The target was single-stranded DNA-binding protein from Staphylococcaceae.

Target sequence: MDLNKVIITGYLANEHSFKEIEKGDKKQKVLNNVVLINGYNEKTTSIRITAWNKYANALNNGTVKGSRVLIEGSWEVNQREVNGQTYYNNYLLVQNVTFLENKQTFESKKSKLESEKDPFGNIAAGKDTIYDMPENLGNNNEEDLPY

Starting binder sequence: GKYEFYKPLEEEYGGYLTPEEIEEIRERLREKFGDRAPKYELTFIEDEDGNPAVIVVTADEDLVSPEEFYAFAFALEDTVFDILEERERRRRHQ

Backbone model:
Amino acid sequence: MDLNKVIITGYLANEHSFKEIEKGDKKQKVLNNVVLINGYNEKTTSIRITAWNKYANALNNGTVKGSRVLIEGSWEVNQREVNGQTYYNNYLLVQNVTFLENKQTFESKKSKLESEKDPFGNIAAGKDTIYDMPENLGNNNEEDLPY
Amino acid sequence: GKYEFYKPLEEEYGGYLTPEEIEEIRERLREKFGDRAPKYELTFIEDEDGNPAVIVVTADEDLVSPEEFYAFAFALEDTVFDILEERERRRRHQ
Repeated sequence: MDLNKVIITGYLANEHSFKEIEKGDKKQKVLNNVVLINGYNEKTTSIRITAWNKYANALNNGTVKGSRVLIEGSWEVNQREVNGQTYYNNYLLVQNVTFLENKQTFESKKSKLESEKDPFGNIAAGKDTIYDMPENLGNNNEEDLPY
Repeated sequence: GKYEFYKPLEEEYGGYLTPEEIEEIRERLREKFGDRAPKYELTFIEDEDGNPAVIVVTADEDLVSPEEFYAFAFALEDTVFDILEERERRRRHQ
């Protein structure tokens, strides 16, 4: 079996695209985002990431836009040929997440984003998610975290 | 230069969206992005049978940042998923 391993660090560019999908009798969770990698010469590289199930939960509960992360995964090529033209939708399939910020930093960024988004109180979205996050941020070896 | 994003449509749905669904996708994205929507171009590539098979999103690198571009690209994916899920839900509830 050949090796396909990509390891990156960077910052999450966007609010998570997080959905539950029902396929047949099973529910699956999928998260999409982009990691921005600052390189030499002021270059910024954008890497699309996709995470499933426990890794989707880990990212959704433990990170927000602007969070710093280390991502390990495999480089996946998704292509479709139409009328002799090939169209690629490539991404990093997440296989491990390491949070690079402590709980205080995470909570500060989350709180700031919530106040900027709706300072006068459309507060229903996301409040329940806050309850789940603190226990998933550290070197926690349980549940859906990949450590 | 231009940013480009490709969304291949799943073959299990025949890879097609009806013209009404395509217009609904465009309308939802226009509503979500408001005055920013004209910065993005959506092209629906048809297969040999005339069914949409790939959606192409482009934007001028001078008009949008990578963050803005991917926010739109993910919103497109979410919108397509939502429309197909709504269609499937209606079929299951009849």

All structures and binding effects here were predicted by a model, and experiments might show something different.

The first variant carried the binder mutations Y6R, E11M, D47L and A53M. In the starting design, which served as the reference, Y6 on strand 1 lay against target Y87 and Y88 and made a backbone hydrogen bond to N89. A53 on strand 3 touched target V82 and made a backbone hydrogen bond to R80, while loop residues E11 and D47 only grazed the target. The result was a large predicted loss, with no reliable bound pose. Losing the aromatic packing of Y6 may have contributed, though simultaneous mutations cannot be judged separately.

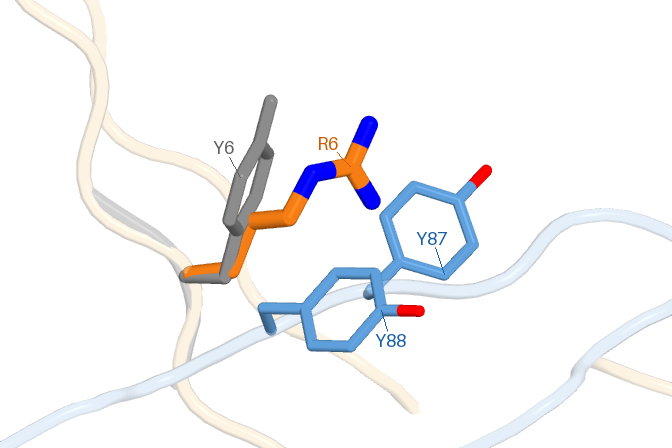
Y6R overlaid on the reference pose near target Y87 and Y88, with the old side chain gray, the new one orange and target residues blue. Dashes in these pictures mark polar contacts in a single prediction; only those that persist from model to model count as bonds in the text.

Next came E46F, D47H and D82E. Binder E46 on strand 2 had a backbone hydrogen bond to target N83, D47 brushed target V82 and N83, and D82 on helix 2 formed a salt bridge with target K19. A large loss was predicted, and the binder could not be placed with confidence. Glutamate keeps aspartate's charge but reaches farther, so it may have strained the salt bridge.

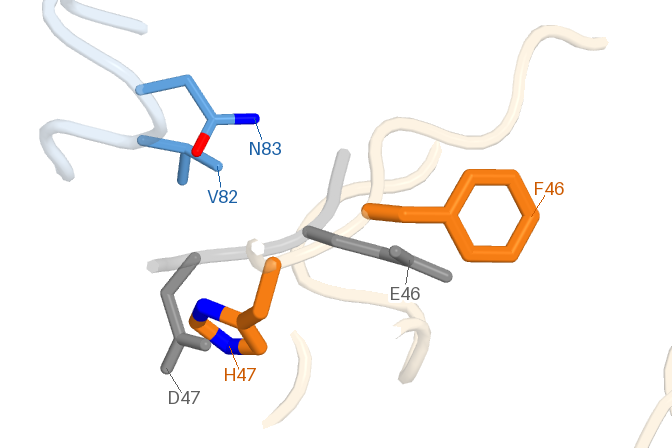
E46F and D47H beside target V82 and N83.

Another variant combined E12L, E48L, A53M and D78G. The binder's loop glutamates had little or no contact, A53 sat against target V82, and D78 on helix 2 hydrogen-bonded to target S17 while resting against K19. This gave a large predicted loss and an uncertain pose. Glycine removes the side chain and tends to destabilize helices, either of which could have mattered.

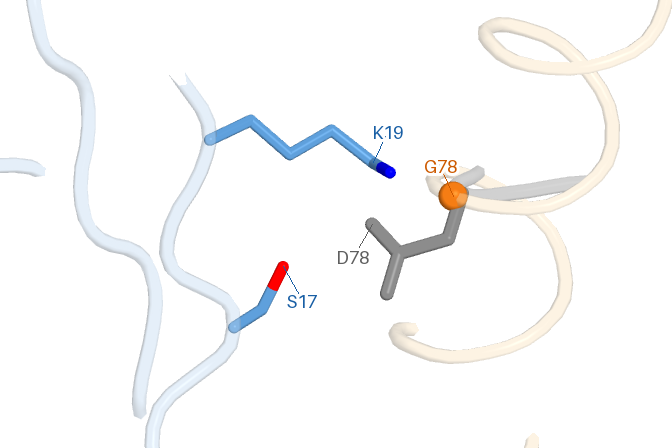
D78G overlaid on the reference pose, with target S17 and K19.

E12W, I45Y, E46S and D78Q were tried together. Binder I45 on strand 2 had nestled against target V82 and Y87, E46 and D78 had bonded to target N83 and S17 respectively, and E12 had no steady partner. The predicted loss was large, and no dependable complex emerged. Tyrosine may have been too bulky for the isoleucine's place, or glutamine too long for the aspartate's.

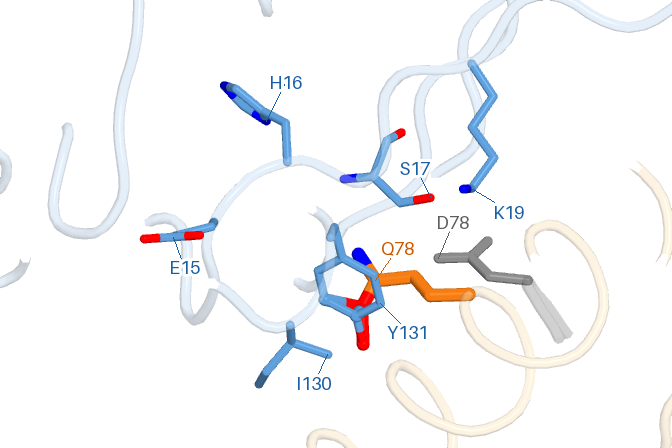
D78Q with nearby target residues, including H16, S17 and K19.

Y6L, E12Y and E48R replaced the binder ring lying on target Y87 and Y88, along with two peripheral loop glutamates. The outcome was a predicted loss, milder than the earlier ones, though the pose remained uncertain. Leucine might have preserved some of the ring's hydrophobic packing, but there were no trustworthy contacts to confirm it.

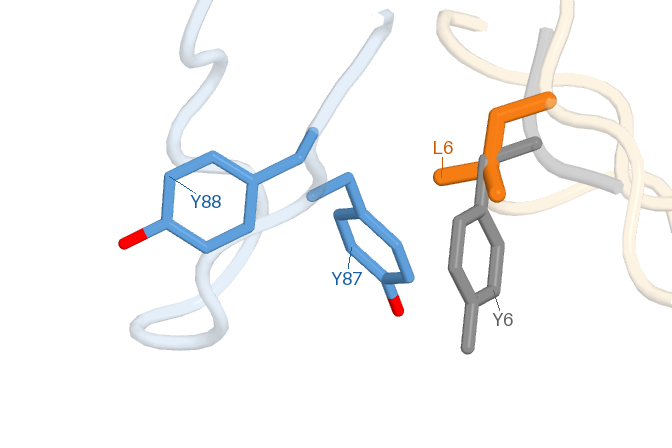
Y6L beside target Y87 and Y88.

The next mutations were P8I, Y13F and E77Q. Binder P8 on strand 1 had touched target N89, loop residue Y13 had skimmed target K23, and E77 on helix 2 had formed a salt bridge with target R48. This variant brought a predicted gain and became the reference.

I8 now spread across target N78, Q79, R80 and N89, Q77 hydrogen-bonded to target R48, and F13 had no steady contact. Elsewhere, binder F5 gained packing against target R48, and F74 against target S17. Isoleucine was a plausible contributor: its branched side chain suits strands, it restores the backbone NH that proline lacks, and it can lie against the carbon-rich parts of polar side chains. Its effect was not isolated, however.

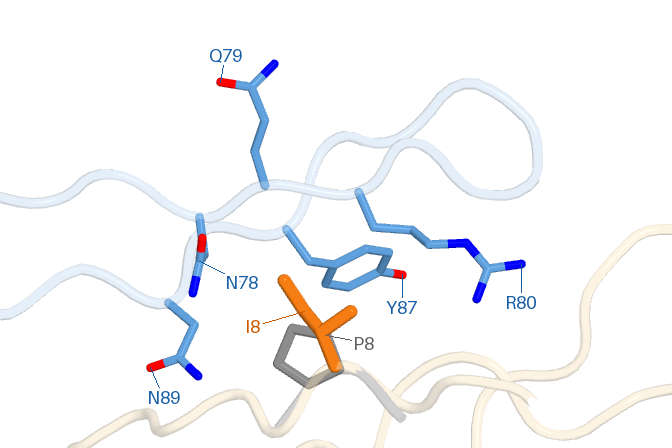
P8I among target N78, Q79, R80, Y87 and N89.

On that background came D47F, Q77R and D82G. In the new reference, binder D47 and D82 formed salt bridges with target R80 and K19 respectively, and Q77 bonded to target R48. The prediction was a large loss, without a credible pose. Removing two acids and adding an arginine, all opposite positively charged target residues, probably spoiled the charge match.

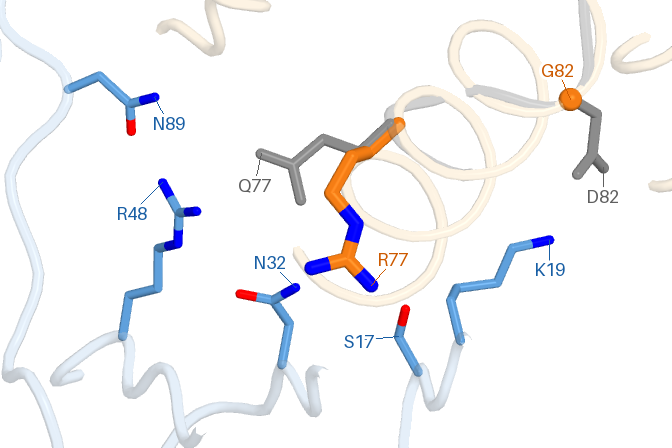
Q77R and D82G overlaid on the reference pose, with target residues including K19 and R48.

Y6E, V56L, A71T and D78E followed. Binder Y6 and the strand 3 residue V56 both leaned on target Y87, while on helix 2, A71 grazed target N14 and D78 met target S17 and K19. Together they produced a large predicted loss and left the binding mode unresolved. A charged glutamate seemed a poor substitute for a ring among the target's tyrosines, and the larger leucine may have crowded the same patch.

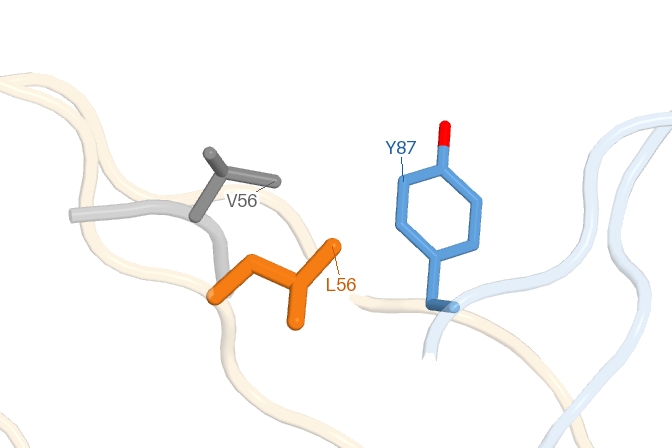
V56L overlaid on the reference pose, next to target Y87.

A further variant introduced Y6P, L9I and D78N. Binder L9, in the loop after strand 1, had a backbone hydrogen bond to target R80; Y6 contacted target Y87 and Y88, and D78 target S17 and K19. A large predicted loss followed, with no reliable placement. Proline could have both distorted the strand and removed aromatic packing, while asparagine gave up a negative charge near the target's lysine.

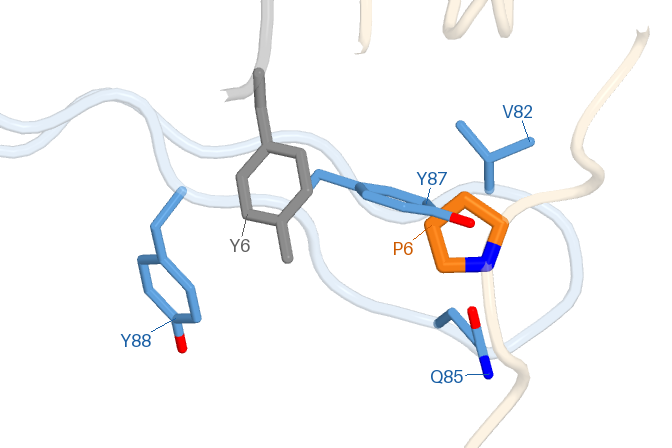
Y6P overlaid on the reference pose, with target V82, Q85, Y87 and Y88.

E67S, E68Q, F81L and E85M all fell on helix 2. Binder E67 had rested against target A13 and L36 and made a backbone hydrogen bond to N14, and F81 had covered target K19 and I21. E68 and E85 had no lasting contacts. A gain was predicted, and all four mutations were carried forward in the reference.

S67 kept the backbone bond but shed the packing, L81 still met target K19 and I21, and Q68 remained without a steady partner. M85 made a new contact with target I21. The gain may have come from extending the hydrophobic cover over that isoleucine, although removing three negative charges from the helix could also have helped.

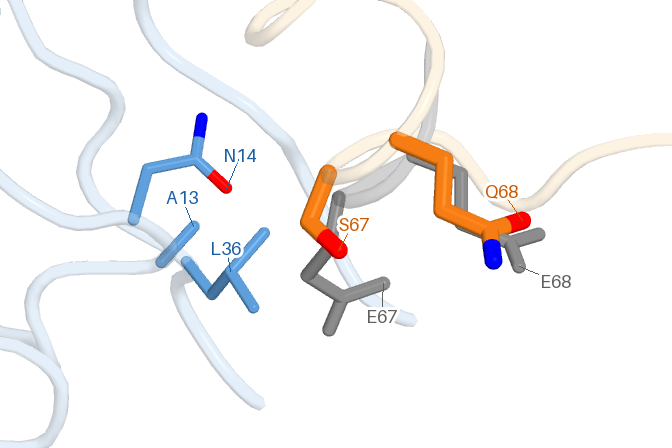
E67S and E68Q, shown with target A13, N14 and L36.

The next set was L9K, Y70F, Q77R and R92H. Binder L9 had its backbone bond to target R80. Along helix 2, Y70 lay on target V34, Q77 bonded to target R48, and R92 just reached target G24. This variant suffered a large predicted loss, and its pose was not dependable. Repulsion between binder R77 and target R48 was again a possible cause, so the result did not establish whether Y70 needed its hydroxyl.

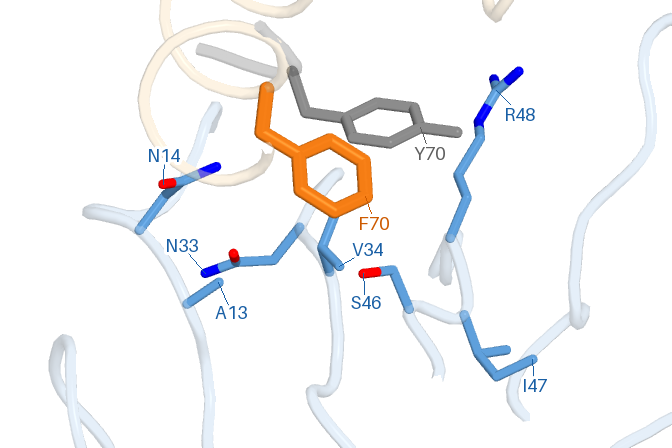
Y70F overlaid on the reference pose, with target residues including V34, S46 and R48.

F5M, I8T, A71V and M85I came next. Binder F5 had lain against target R48, I8 against target N78, Q79, R80 and N89, and M85 against target I21, while A71 was marginally in touch with target N14. The predicted loss was large.

Here the binder shifted position. M5 had no steady contact, T8 retained only target Q79 and R80, V71 still grazed target N14, and I85 touched target K19 and I21. Binder S67 lost its backbone bond, F74 exchanged target R48 for N14, and D78 traded packing on target K19 for a salt bridge. Binder K7 also ended up near the like-charged target R48. Weaker packing along strand 1 may have let the binder slip, and the new contacts evidently did not compensate.

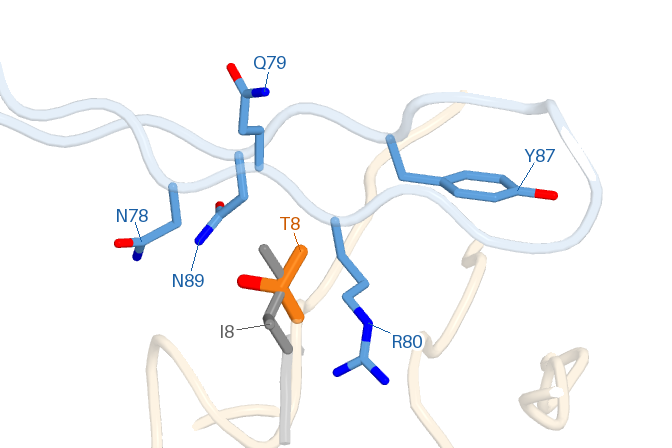
I8T among target N78, Q79, R80, Y87 and N89.

A53D, D78Q and D82W altered the binder alanine lying against target R80 and the aspartates that engaged target S17 and K19. They led to a large predicted loss, with no trustworthy complex. Removing both acids near target K19 was a likely cost, and an aspartate may have fitted poorly in the alanine's space despite the neighboring arginine.

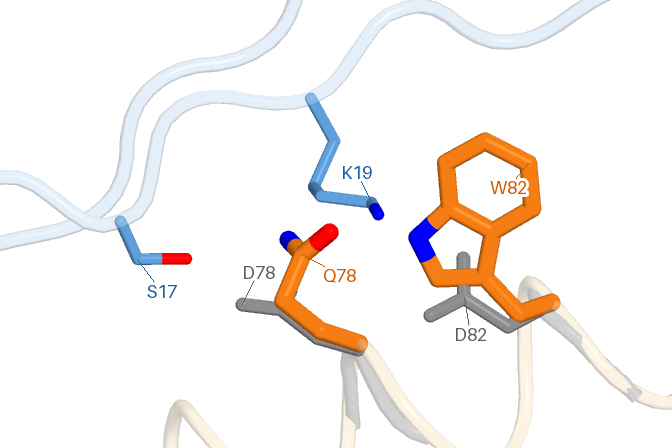
D78Q and D82W overlaid on the reference pose, with target S17 and K19.

Another combination was L9E, E48H, V54Y and S67K. Binder L9 and S67 had backbone hydrogen bonds to target R80 and N14 respectively, V54 on strand 3 pressed against target Y87, and E48 brushed target N83. The outcome was a large predicted loss and an unresolved pose. Backbone bonds can survive a side-chain change, so crowding of target Y87 by the new tyrosine was one reasonable suspect, alongside the altered charges.

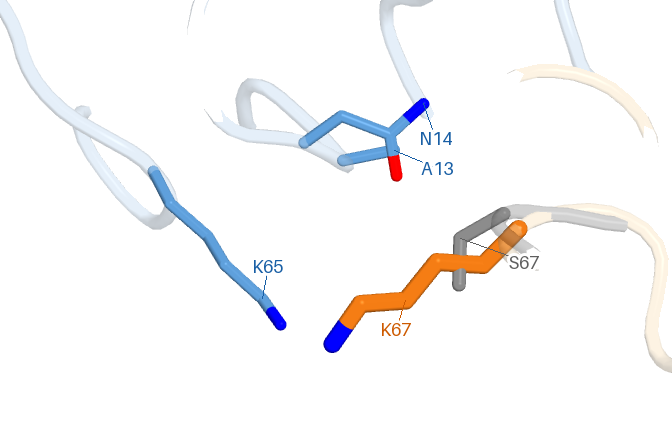
S67K overlaid on the reference pose, with target A13, N14 and K65.

Y6I, D47E, E48D and D78P were then combined. Binder Y6 had contacted target Y87 and Y88, D47 had paired with target R80, E48 had skimmed target N83, and D78 had met target S17 and K19. A large loss was predicted, and no pose was convincing. Proline probably disrupted helix 2 as well as removing the bond to target S17, which could have masked any effect of the conservative loop mutations.

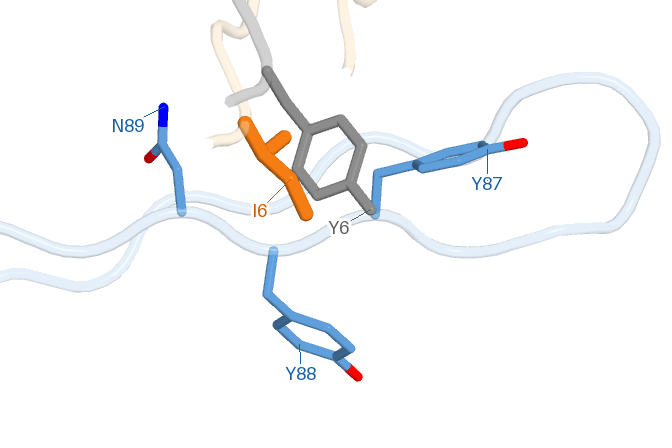
Y6I beside target Y87, Y88 and N89.

I8K, V54F and R89K changed the binder isoleucine spanning target N78 to R80 and N89, the valine against target Y87, and a helix 2 arginine that scarcely reached target E22. This brought a large predicted loss, with the binder's placement uncertain. Lysine at position 8 may have been repelled by target R80, and phenylalanine, like tyrosine before it, may have been too large at position 54.

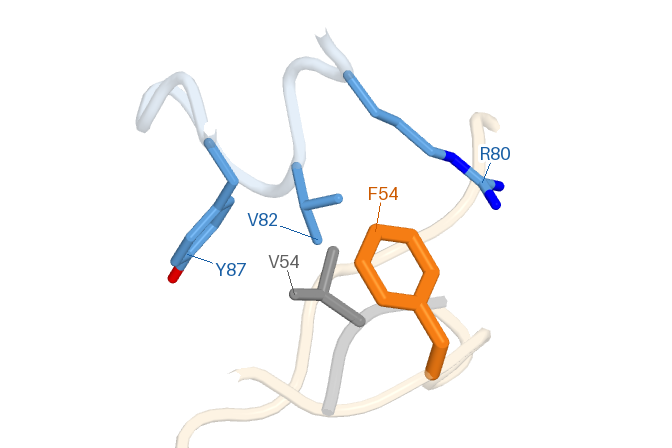
V54F overlaid on the reference pose, with target R80, V82 and Y87.

Y6F, E46K and D78P were also made together. Binder Y6 had rested on target Y87 and Y88, E46 had its backbone bond to target N83, and D78 had engaged target S17 and K19. The variant showed a large predicted loss and lacked a reliable pose. Phenylalanine preserved the ring, so the helix proline or the charge reversal seemed likelier causes, though a role for the tyrosine hydroxyl could not be excluded.

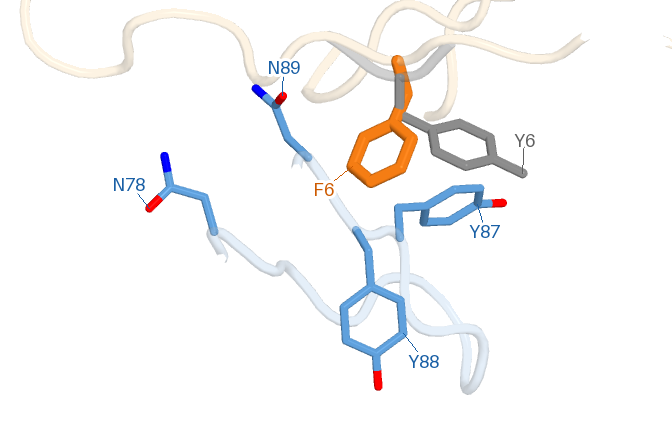
Y6F overlaid on the reference pose, with target N78, Y87, Y88 and N89.

The best design overall carried P8I, Y13F, E67S, E68Q, E77Q, F81L and E85M. It showed a large predicted gain over the start and a confidently modelled interface.

Final binder sequence: GKYEFYKILEEEFGGYLTPEEIEEIRERLREKFGDRAPKYELTFIEDEDGNPAVIVVTADEDLVSPSQFYAFAFALQDTVLDILMERERRRRHQ

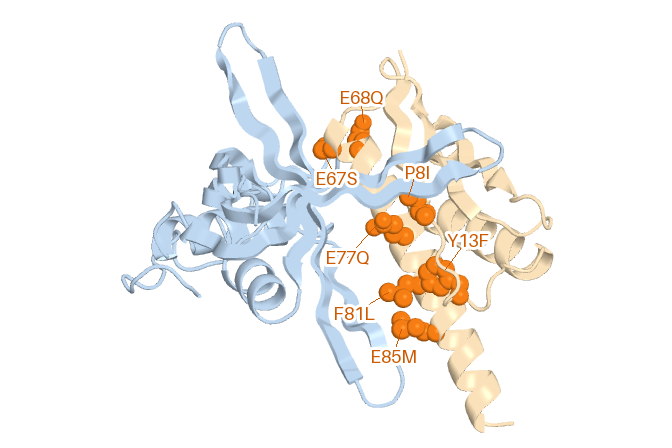
The final complex, with the target pale blue, the binder pale orange and side chains that differ from the start as orange spheres.

The predictions favored a binder that engaged this target through both its strands and helix 2, although every preference was inferred from grouped mutations. On the strands, they favored aromatic F5 against target R48, aromatic Y6 against target Y87 and Y88, and hydrophobic, branched I8 across target N78 to R80 and N89. Compact I45, V54 and V56 gathered around target Y87, while small A53 and acidic D47 met target R80. Backbone hydrogen bonds tied binder L9, E46 and S67 to target R80, N83 and N14 respectively.

Along the helix, the predictions favored aromatic Y70 and F74 over the patch around target V34, neutral polar Q77 beside target R48, short acidic D78 and D82 at target S17 and K19, and hydrophobic L81 and M85 over target I21. Every variant that replaced binder Y6, D78 or D82 gave a predicted loss. The predictions also argued against positive charges facing target R48 or R80, bulkier side chains around target Y87, and proline or glycine in the contacting stretch of the helix.